# Shaping a small helical binder for a metal-sulfur cluster assembly factor

Our target is a bacterial metal-sulfur cluster assembly factor, or possibly one domain of it. The site joins a loop near the start of its chain to an aromatic-rich stretch near the end, and we approach it with an 82-residue minibinder. All structures and outcomes here are computed rather than measured, so they are likely but unverified predictions.

The target: MDERVLDALREVIDPETGLDIVSMGLVYGAEVDGDGVRVRLTMTSAACPMGDEIVEEAEAVLARVFHDRARVDVELVWDPPWTPERMTDEARAFFGWEGE

The starting binder: SLAELVEMTILVFRALRAAAALARSGSDADRREYESRMRDVLRVFRSLSARTKRRVIAMLERRRDHFGPGIEEVLRQLRAAQ

Structure prediction before any mutation:
């Protein structure tokens, strides 16, 4: 995944946990391709009502950071389903999880 | 498990959002929503092992700044349900 796209996405907060979407492992794809930025996001549950707001926030952040790109495309995806194992070590430490 | 800590966090945030809405409106509908969200928190908490209950409380206490001042009432109810 593109690191500059990921760094920008760290500004986007998952309202269900209060942690950023990158630390939560909610970013499934982050690419710069020619004139476009393409991102695939998921949520901790398909039943989460905040999906549209998170997409809009991600679009706004990426449009600002990548203002020189012709397209920003952010898509919600549900496959594979999210699991807590996708969280970073920083997010796991937030929950007080030291590992097995 | 980590999954249980994450689930508890989500349920607590939902209860805190409902508490904030109730504080603004004072309406019966918002009160019912808050009570429902707290019932969900307590139901899942009661199902946890004693070790996981302690981990949940420790996490919430350590992260008070993250959750805000509304967390104190949640903690009070969780401690009473241990």
């Amino acid at each position: 995944m593109d690191e500059r796209v990921l760094d920008a996405l760290r500004e986007v907060i998952d309202p269900e946990t209060g942690l950023d979407i990158v630390s939560m492992g909610l970013v499934y794809g982050a690419e710069v391709d020619g004139d476009g930025v393409r991102v695939r996001l998921t949520m901790t549950s398909a039943a989460c009502p905040m999906g549209d707001e998170i997409v809009e926030e991600a679009e706004a952040v990426l449009a600002r950071v990548f203002h020189d790109r012709a397209r920003v495309d952010v898509e919600l995806v549900w496959d594979p389903p999210w699991t807590p194992e996708r969280m970073t070590d920083e997010a796991r430490a937030f929950f007080g999880w030291e590992g097995e | 498990s980590l999954a249980e800590l994450v689930e508890m966090t989500i349920l607590v945030f939902r209860a805190l959002r409902a508490a904030a809405a109730l504080a603004r409106s004072g309406s019966d509908a918002d009160r019912r929503e808050y009570e429902s969200r707290m019932r969900d928190v307590l139901r899942v908490f009661r199902s946890l092992s004693a070790r996981t209950k302690r981990r949940v409380i420790a996490m919430l206490e350590r992260r008070r700044d993250h959750f805000g001042p509304g967390i104190e009432e949640v903690l009070r109810q969780l401690r009473a349900a241990q």

At the outset, the binder's first helix lies along target P15, E16 and T17 and reaches a hydrophobic patch made of P84, M87, F95 and W97. Its third helix meets target F94 and its neighbours. Each step modifies the best design so far, the incumbent, and is judged against it. The residues we change are always the binder's.

## Step 1: F13→R

We begin with F13→R in the first helix, and the design ranks better. The phenylalanine rested against target E16 and T17. Arginine keeps the T17 contact and hydrogen-bonds to the backbone of P15. A long hydrogen-bond donor probably suits this polar loop better than a ring does. This is our new incumbent.

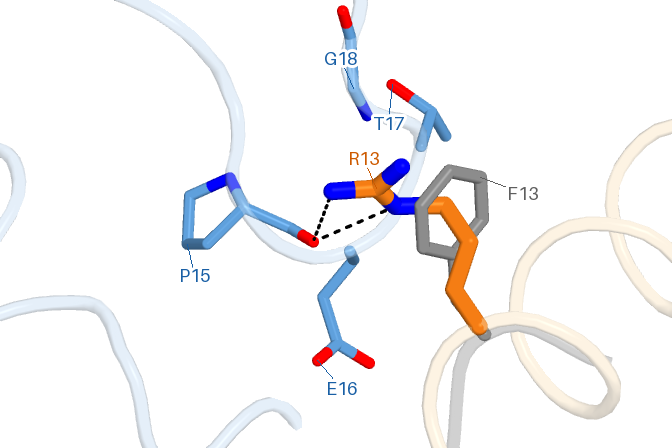
F13→R beside target P15, E16, T17 and G18, with the old side chain gray, the new one orange and target residues blue. Each close-up shows one of several predicted models, with close polar atoms joined by dashes; only those that persist from model to model count as bonds in the text.

## Step 2: L2→N

With L2→N, at the start of the first helix, predicted affinity is essentially unchanged. Leucine touched target P84, M87, R92, F95 and W97. Asparagine retains only W97, but bonds to the backbone of E98, while binder R51 and R55 also engage E98. Polar gains seem to offset hydrophobic losses. The incumbent stays.

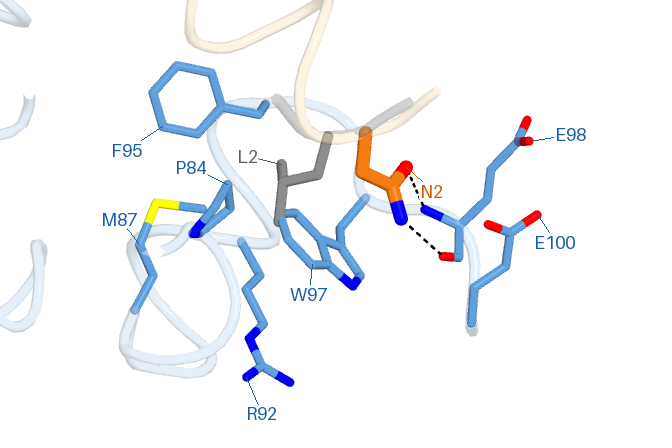
L2→N with target P84, M87, F95, W97 and E98.

## Step 3: A3→H and R55→K

Together, A3→H and R55→K rank about level with the incumbent. Histidine reaches target P84, which alanine only grazed. In the third helix, lysine trades arginine's contact with target W97 for a salt bridge to E100, and binder R63 loses its hydrogen bond to target F94. We keep neither change.

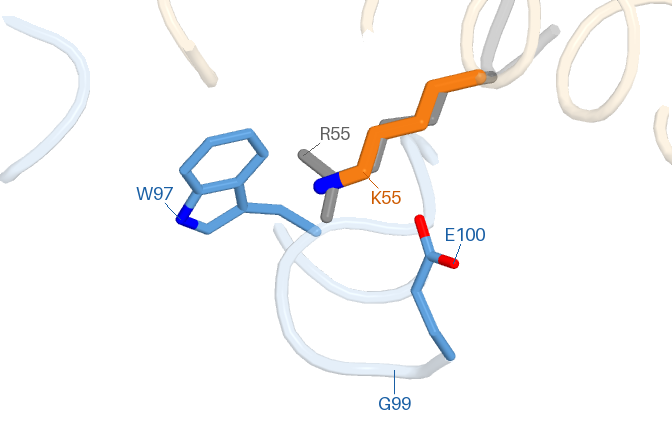
R55→K near target W97, G99 and E100.

## Step 4: L2→F, R13→H and R17→M

Next come L2→F, R13→H and R17→M, and the design ranks far worse. The model cannot place it reliably, so we have no new contacts to read. Both arginines bonded to the backbone of target P15, and R17 paired with E16. Losing them may matter, as may extra bulk at position 2. All are dropped.

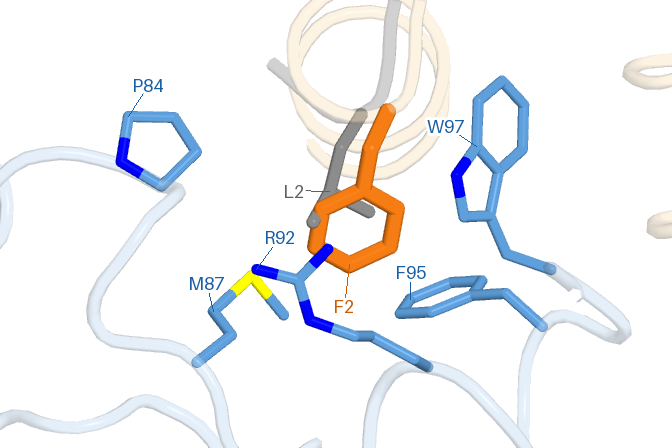
L2→F with target P84, M87, R92, F95 and W97.

## Step 5: L2→Y, I10→L and R63→H

Combining L2→Y, I10→L and R63→H is expected to reduce affinity sharply. Again, no trustworthy binding arrangement emerges. The original residues touched the target's hydrophobic patch, its E16 and T17, and its F94, respectively. With all these regions disturbed, we cannot single out a cause, and the incumbent stands.

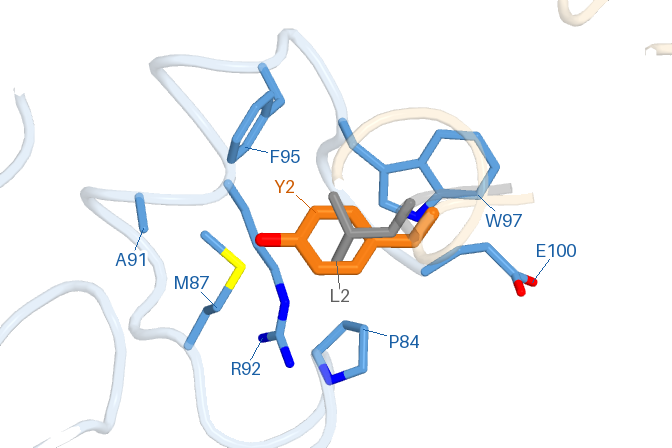
L2→Y among target P84, M87, R92, F95 and W97.

## Step 6: R55→E and R63→N

In the third helix, R55→E with R63→N ranks better. Glutamate largely gives up arginine's contact with target W97. The shorter asparagine still touches target F94 and bonds to its backbone, and binder F67 now joins it there. A closer fit around F94 could explain the gain, though neither change is tested alone. Both go forward.

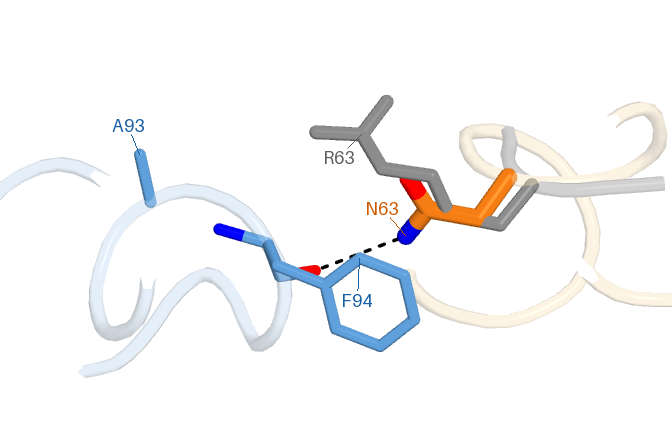
R63→N next to target A93 and F94.

## Step 7: L2→N and H66→F

For L2→N with H66→F, predicted affinity is much lower. Asparagine holds target P84 and W97 but loses M87 and F95, and this time finds no bond to E98. In the third helix, phenylalanine keeps histidine's contacts with target G18, L19 and F94 but cannot hydrogen-bond to the T17 backbone. Binder R13 picks up a bond there, apparently without making up the losses. We discard the pair.

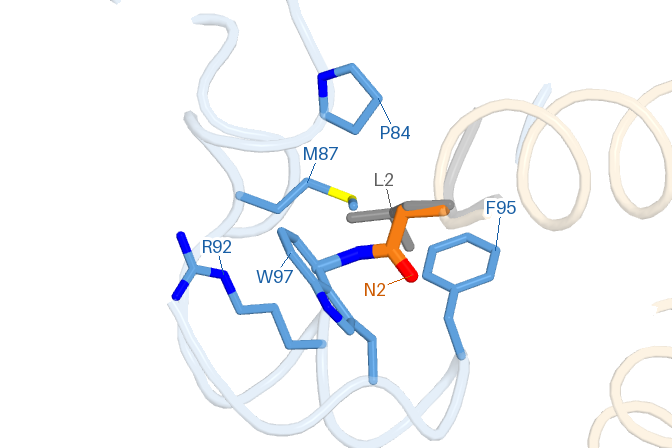
L2→N facing target P84, M87, F95 and W97.

## Step 8: L2→N, R62→K and H66→F

Now take L2→N, R62→K and H66→F: this ranks worse than the incumbent, though less severely. N2 adds a hydrogen bond to target W97, F66 sits as before, and binder R17 loses its bond to target P15. Lysine bonds to the backbone of target A93, where arginine bonded to F94 and F95. As the only difference from step 7, it seems to soften the loss. Still, nothing is kept.

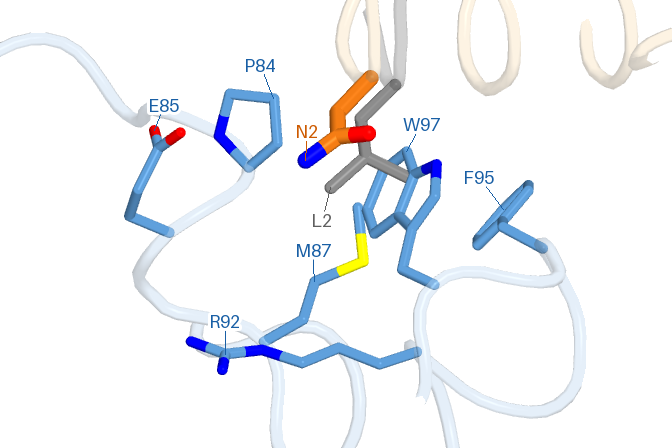
L2→N alongside target P84, M87, R92, F95 and W97.

## Step 9: L2→I, T9→F and I10→Y

The set L2→I, T9→F and I10→Y ranks far worse. On the target, phenylalanine extends threonine's F95 contact to T17 and F94, and tyrosine adds a hydrogen bond to D14. But position 2 and binder L5 both leave target F95, V6 leaves M87, and R13 loses its bond to P15. The larger rings may be displacing the first helix. The incumbent remains.

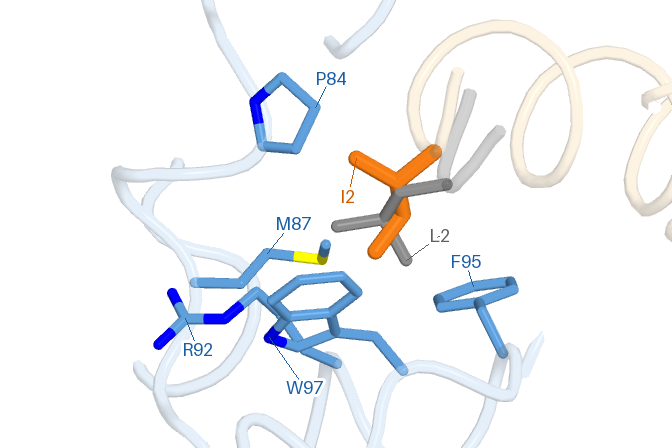
L2→I with target P84, M87, F95 and W97.

## Step 10: I10→M, R17→Q and H66→F

Making I10→M, R17→Q and H66→F is expected to reduce affinity greatly. Methionine keeps target E16 and T17 and reaches T44. Glutamine, however, loses arginine's hydrogen bond to target P15, and F66 again gives up the bond to T17. A weaker hold on this loop is a plausible explanation, and we keep none of them.

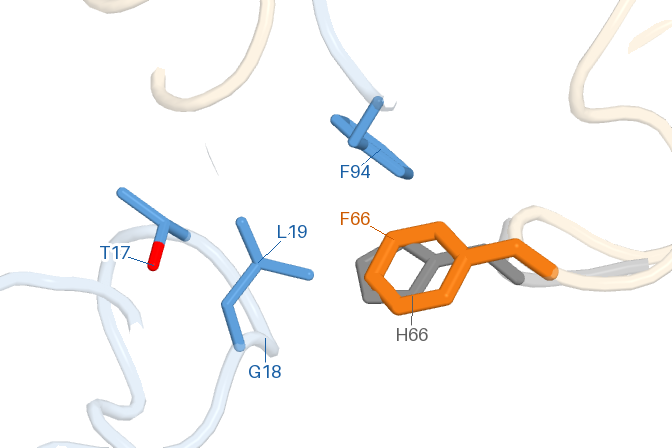
H66→F beside target T17, G18, L19 and F94.

## Step 11: F67→W

On its own, F67→W ranks worse. Either ring touches target F94 from the third helix, but with tryptophan, binder I10 loses target T17 and R13 loses a bond to the E16 backbone. The extra bulk may shift the neighbouring helix. Phenylalanine stays.

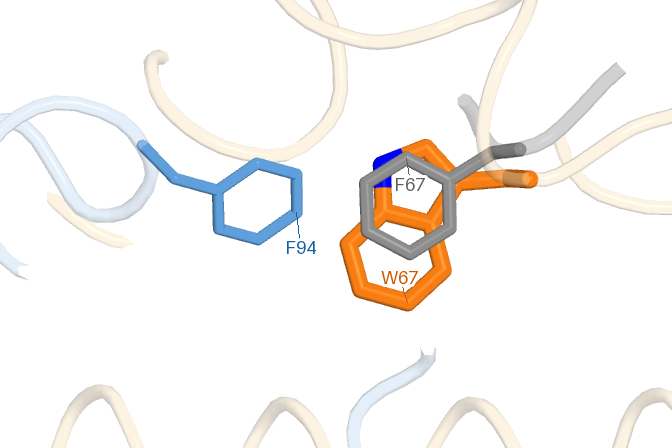
F67→W against target F94.

## Step 12: I10→N and R13→T

Predicted affinity is lower with I10→N and R13→T. Asparagine bonds to target T44 but lets go of T17. Threonine keeps a bond to the E16 backbone, yet loses arginine's reach to P15, T17 and G18. These smaller side chains probably cover too little of the loop, and both are set aside.

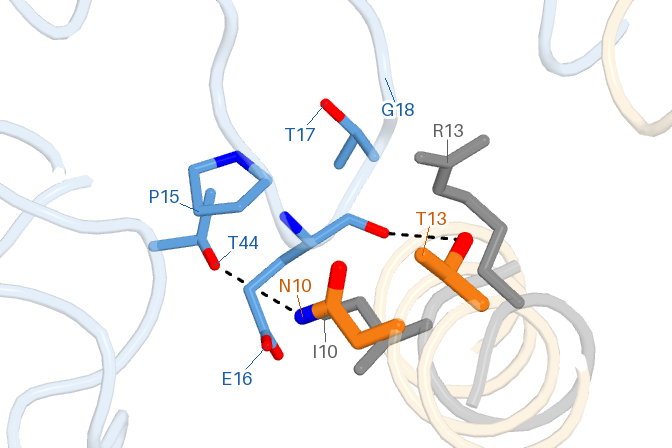
R13→T and I10→N with target P15, E16, T17, G18 and T44.

## Step 13: A3→L, L5→I and R62→K

With A3→L, L5→I and R62→K, predicted affinity is higher. Leucine settles against target P84, which alanine scarcely reached, and isoleucine preserves the F95 contact. Lysine again moves the backbone bonding to target A93, and binder M59 gains contact with F94. Fuller hydrophobic coverage may help, although the credit cannot be divided. This becomes the incumbent.

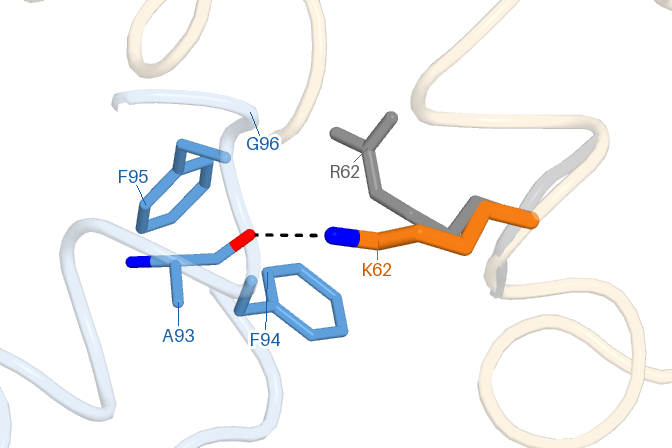
R62→K near target A93, F94, F95 and G96.

## Step 14: I5→M

The single change I5→M leaves the ranking about the same. Both side chains lie against target F95, and new contacts from binder T9 to target T17 and from H66 to L19 bring no evident benefit. This position seems to accept several aliphatic shapes. We retain isoleucine.

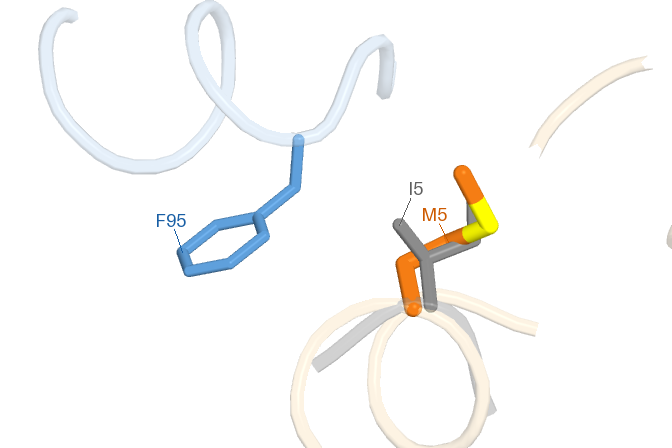
I5→M beside target F95.

## Step 15: L2→N, E55→R and H66→F

Together, L2→N, E55→R and H66→F are expected to enhance affinity. Glutamate had no stable partner, whereas the restored arginine bonds to the backbone of target G96 and forms a salt bridge with E98. Binder R51 also pairs with E98, and N2, having left most of the hydrophobic patch, bonds to its backbone. F66 trades the T17 hydrogen bond for contact with target L19.

Why does this differ from steps 7 and 8? There, position 55 was acidic and may have repelled target E98. N2 seems to need the polar network we saw in step 2, though positions 3 and 5 have also changed in the meantime. All three changes go forward.

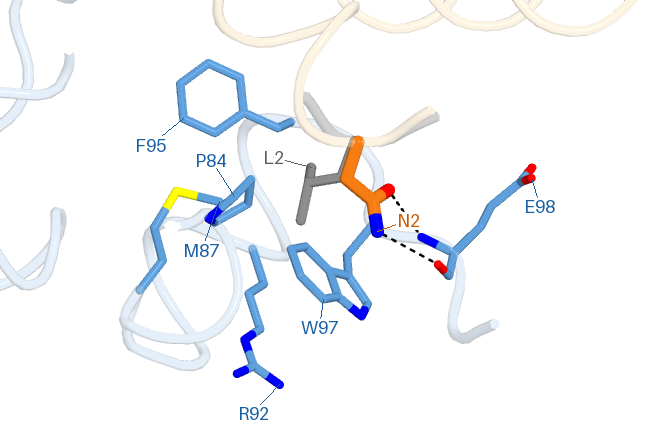
L2→N with target P84, M87, F95, W97 and E98.

## Step 16: I10→R

Alone, I10→R ranks far worse. Arginine makes a salt bridge with target E16, but isoleucine's contact with T17 disappears. Binder V6 also loses target M87, and R13 loses its bond to the E16 backbone. A compact, branched side chain seems to seat this helix in a way that a charge pair cannot replace. The incumbent holds.

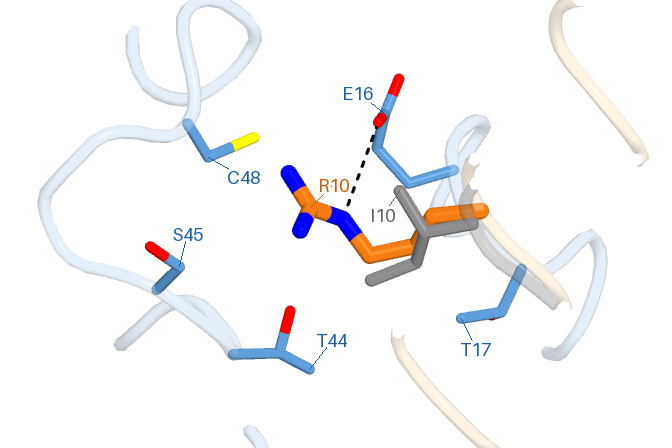
I10→R near target E16, T17, T44, S45 and C48.

## Step 17: I10→Y, R14→L and N63→V

The combination I10→Y, R14→L and N63→V ranks much worse and yields no dependable model of the complex. Tyrosine adds bulk beside target E16 and T17, leucine cannot form the salt bridge to E16, and valine's side chain cannot bond to the F94 backbone. Any of these could contribute, and none is kept.

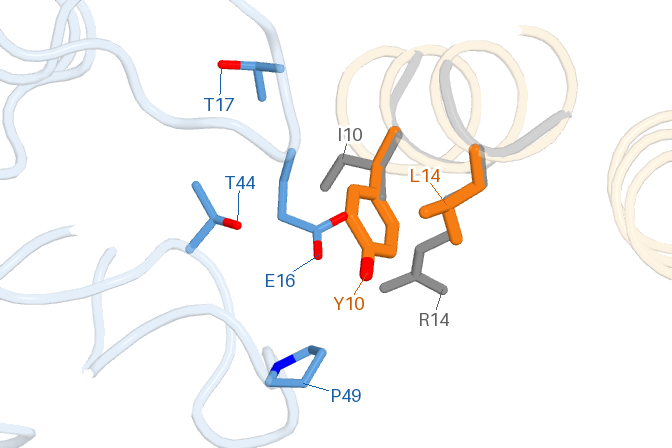
I10→Y and R14→L, laid onto the earlier design's pose, with target E16, T17, T44 and P49.

## The resulting design

The best design overall comes from step 15. It ranks far better than the start, and its interface is modelled with confidence. It carries L2→N, A3→L, L5→I, F13→R, R62→K, R63→N and H66→F, with position 55 back at arginine.

Its sequence: SNLEIVEMTILVRRALRAAAALARSGSDADRREYESRMRDVLRVFRSLSARTKRRVIAMLEKNRDFFGPGIEEVLRQLRAAQ

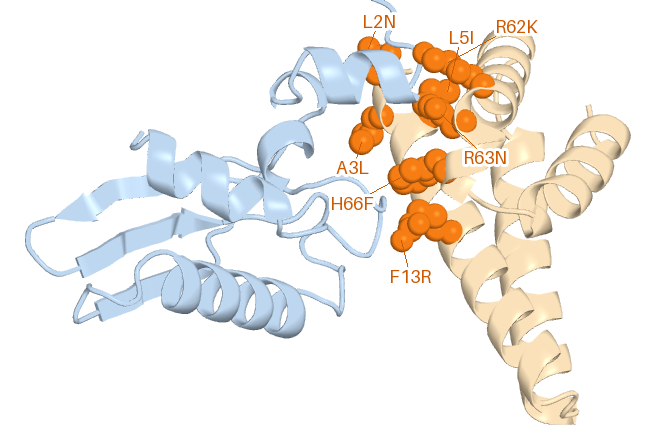
The final complex, with the target pale blue, the binder pale orange and side chains that differ from the start as orange spheres.

## What this target wants

Along the target loop from P15 to T17, the predictions favor arginines at binder positions 13 and 17 for backbone hydrogen bonds, with R14 paired to E16. They also favor isoleucine at 10: every design that replaced it ranked worse, although only arginine was tested alone.

For the hydrophobic patch, the favored side chains are modest in size: binder L3 at target P84, and I5, V6 and T9 around F95. Target F94 is surrounded by binder M59, N63, F66 and F67, with N63 and K62 bonding to the nearby backbone. Target E98 is met by binder N2, R51 and R55, which are best treated as a set.

The predictions argue against tryptophan at 67, and against pairing N2 and F66 with an acidic residue at 55. Rings at 2, 9 or 10 appear only in combinations that ranked far worse. Above all, judge a new contact by what it displaces, because an added salt bridge can accompany a much lower predicted affinity.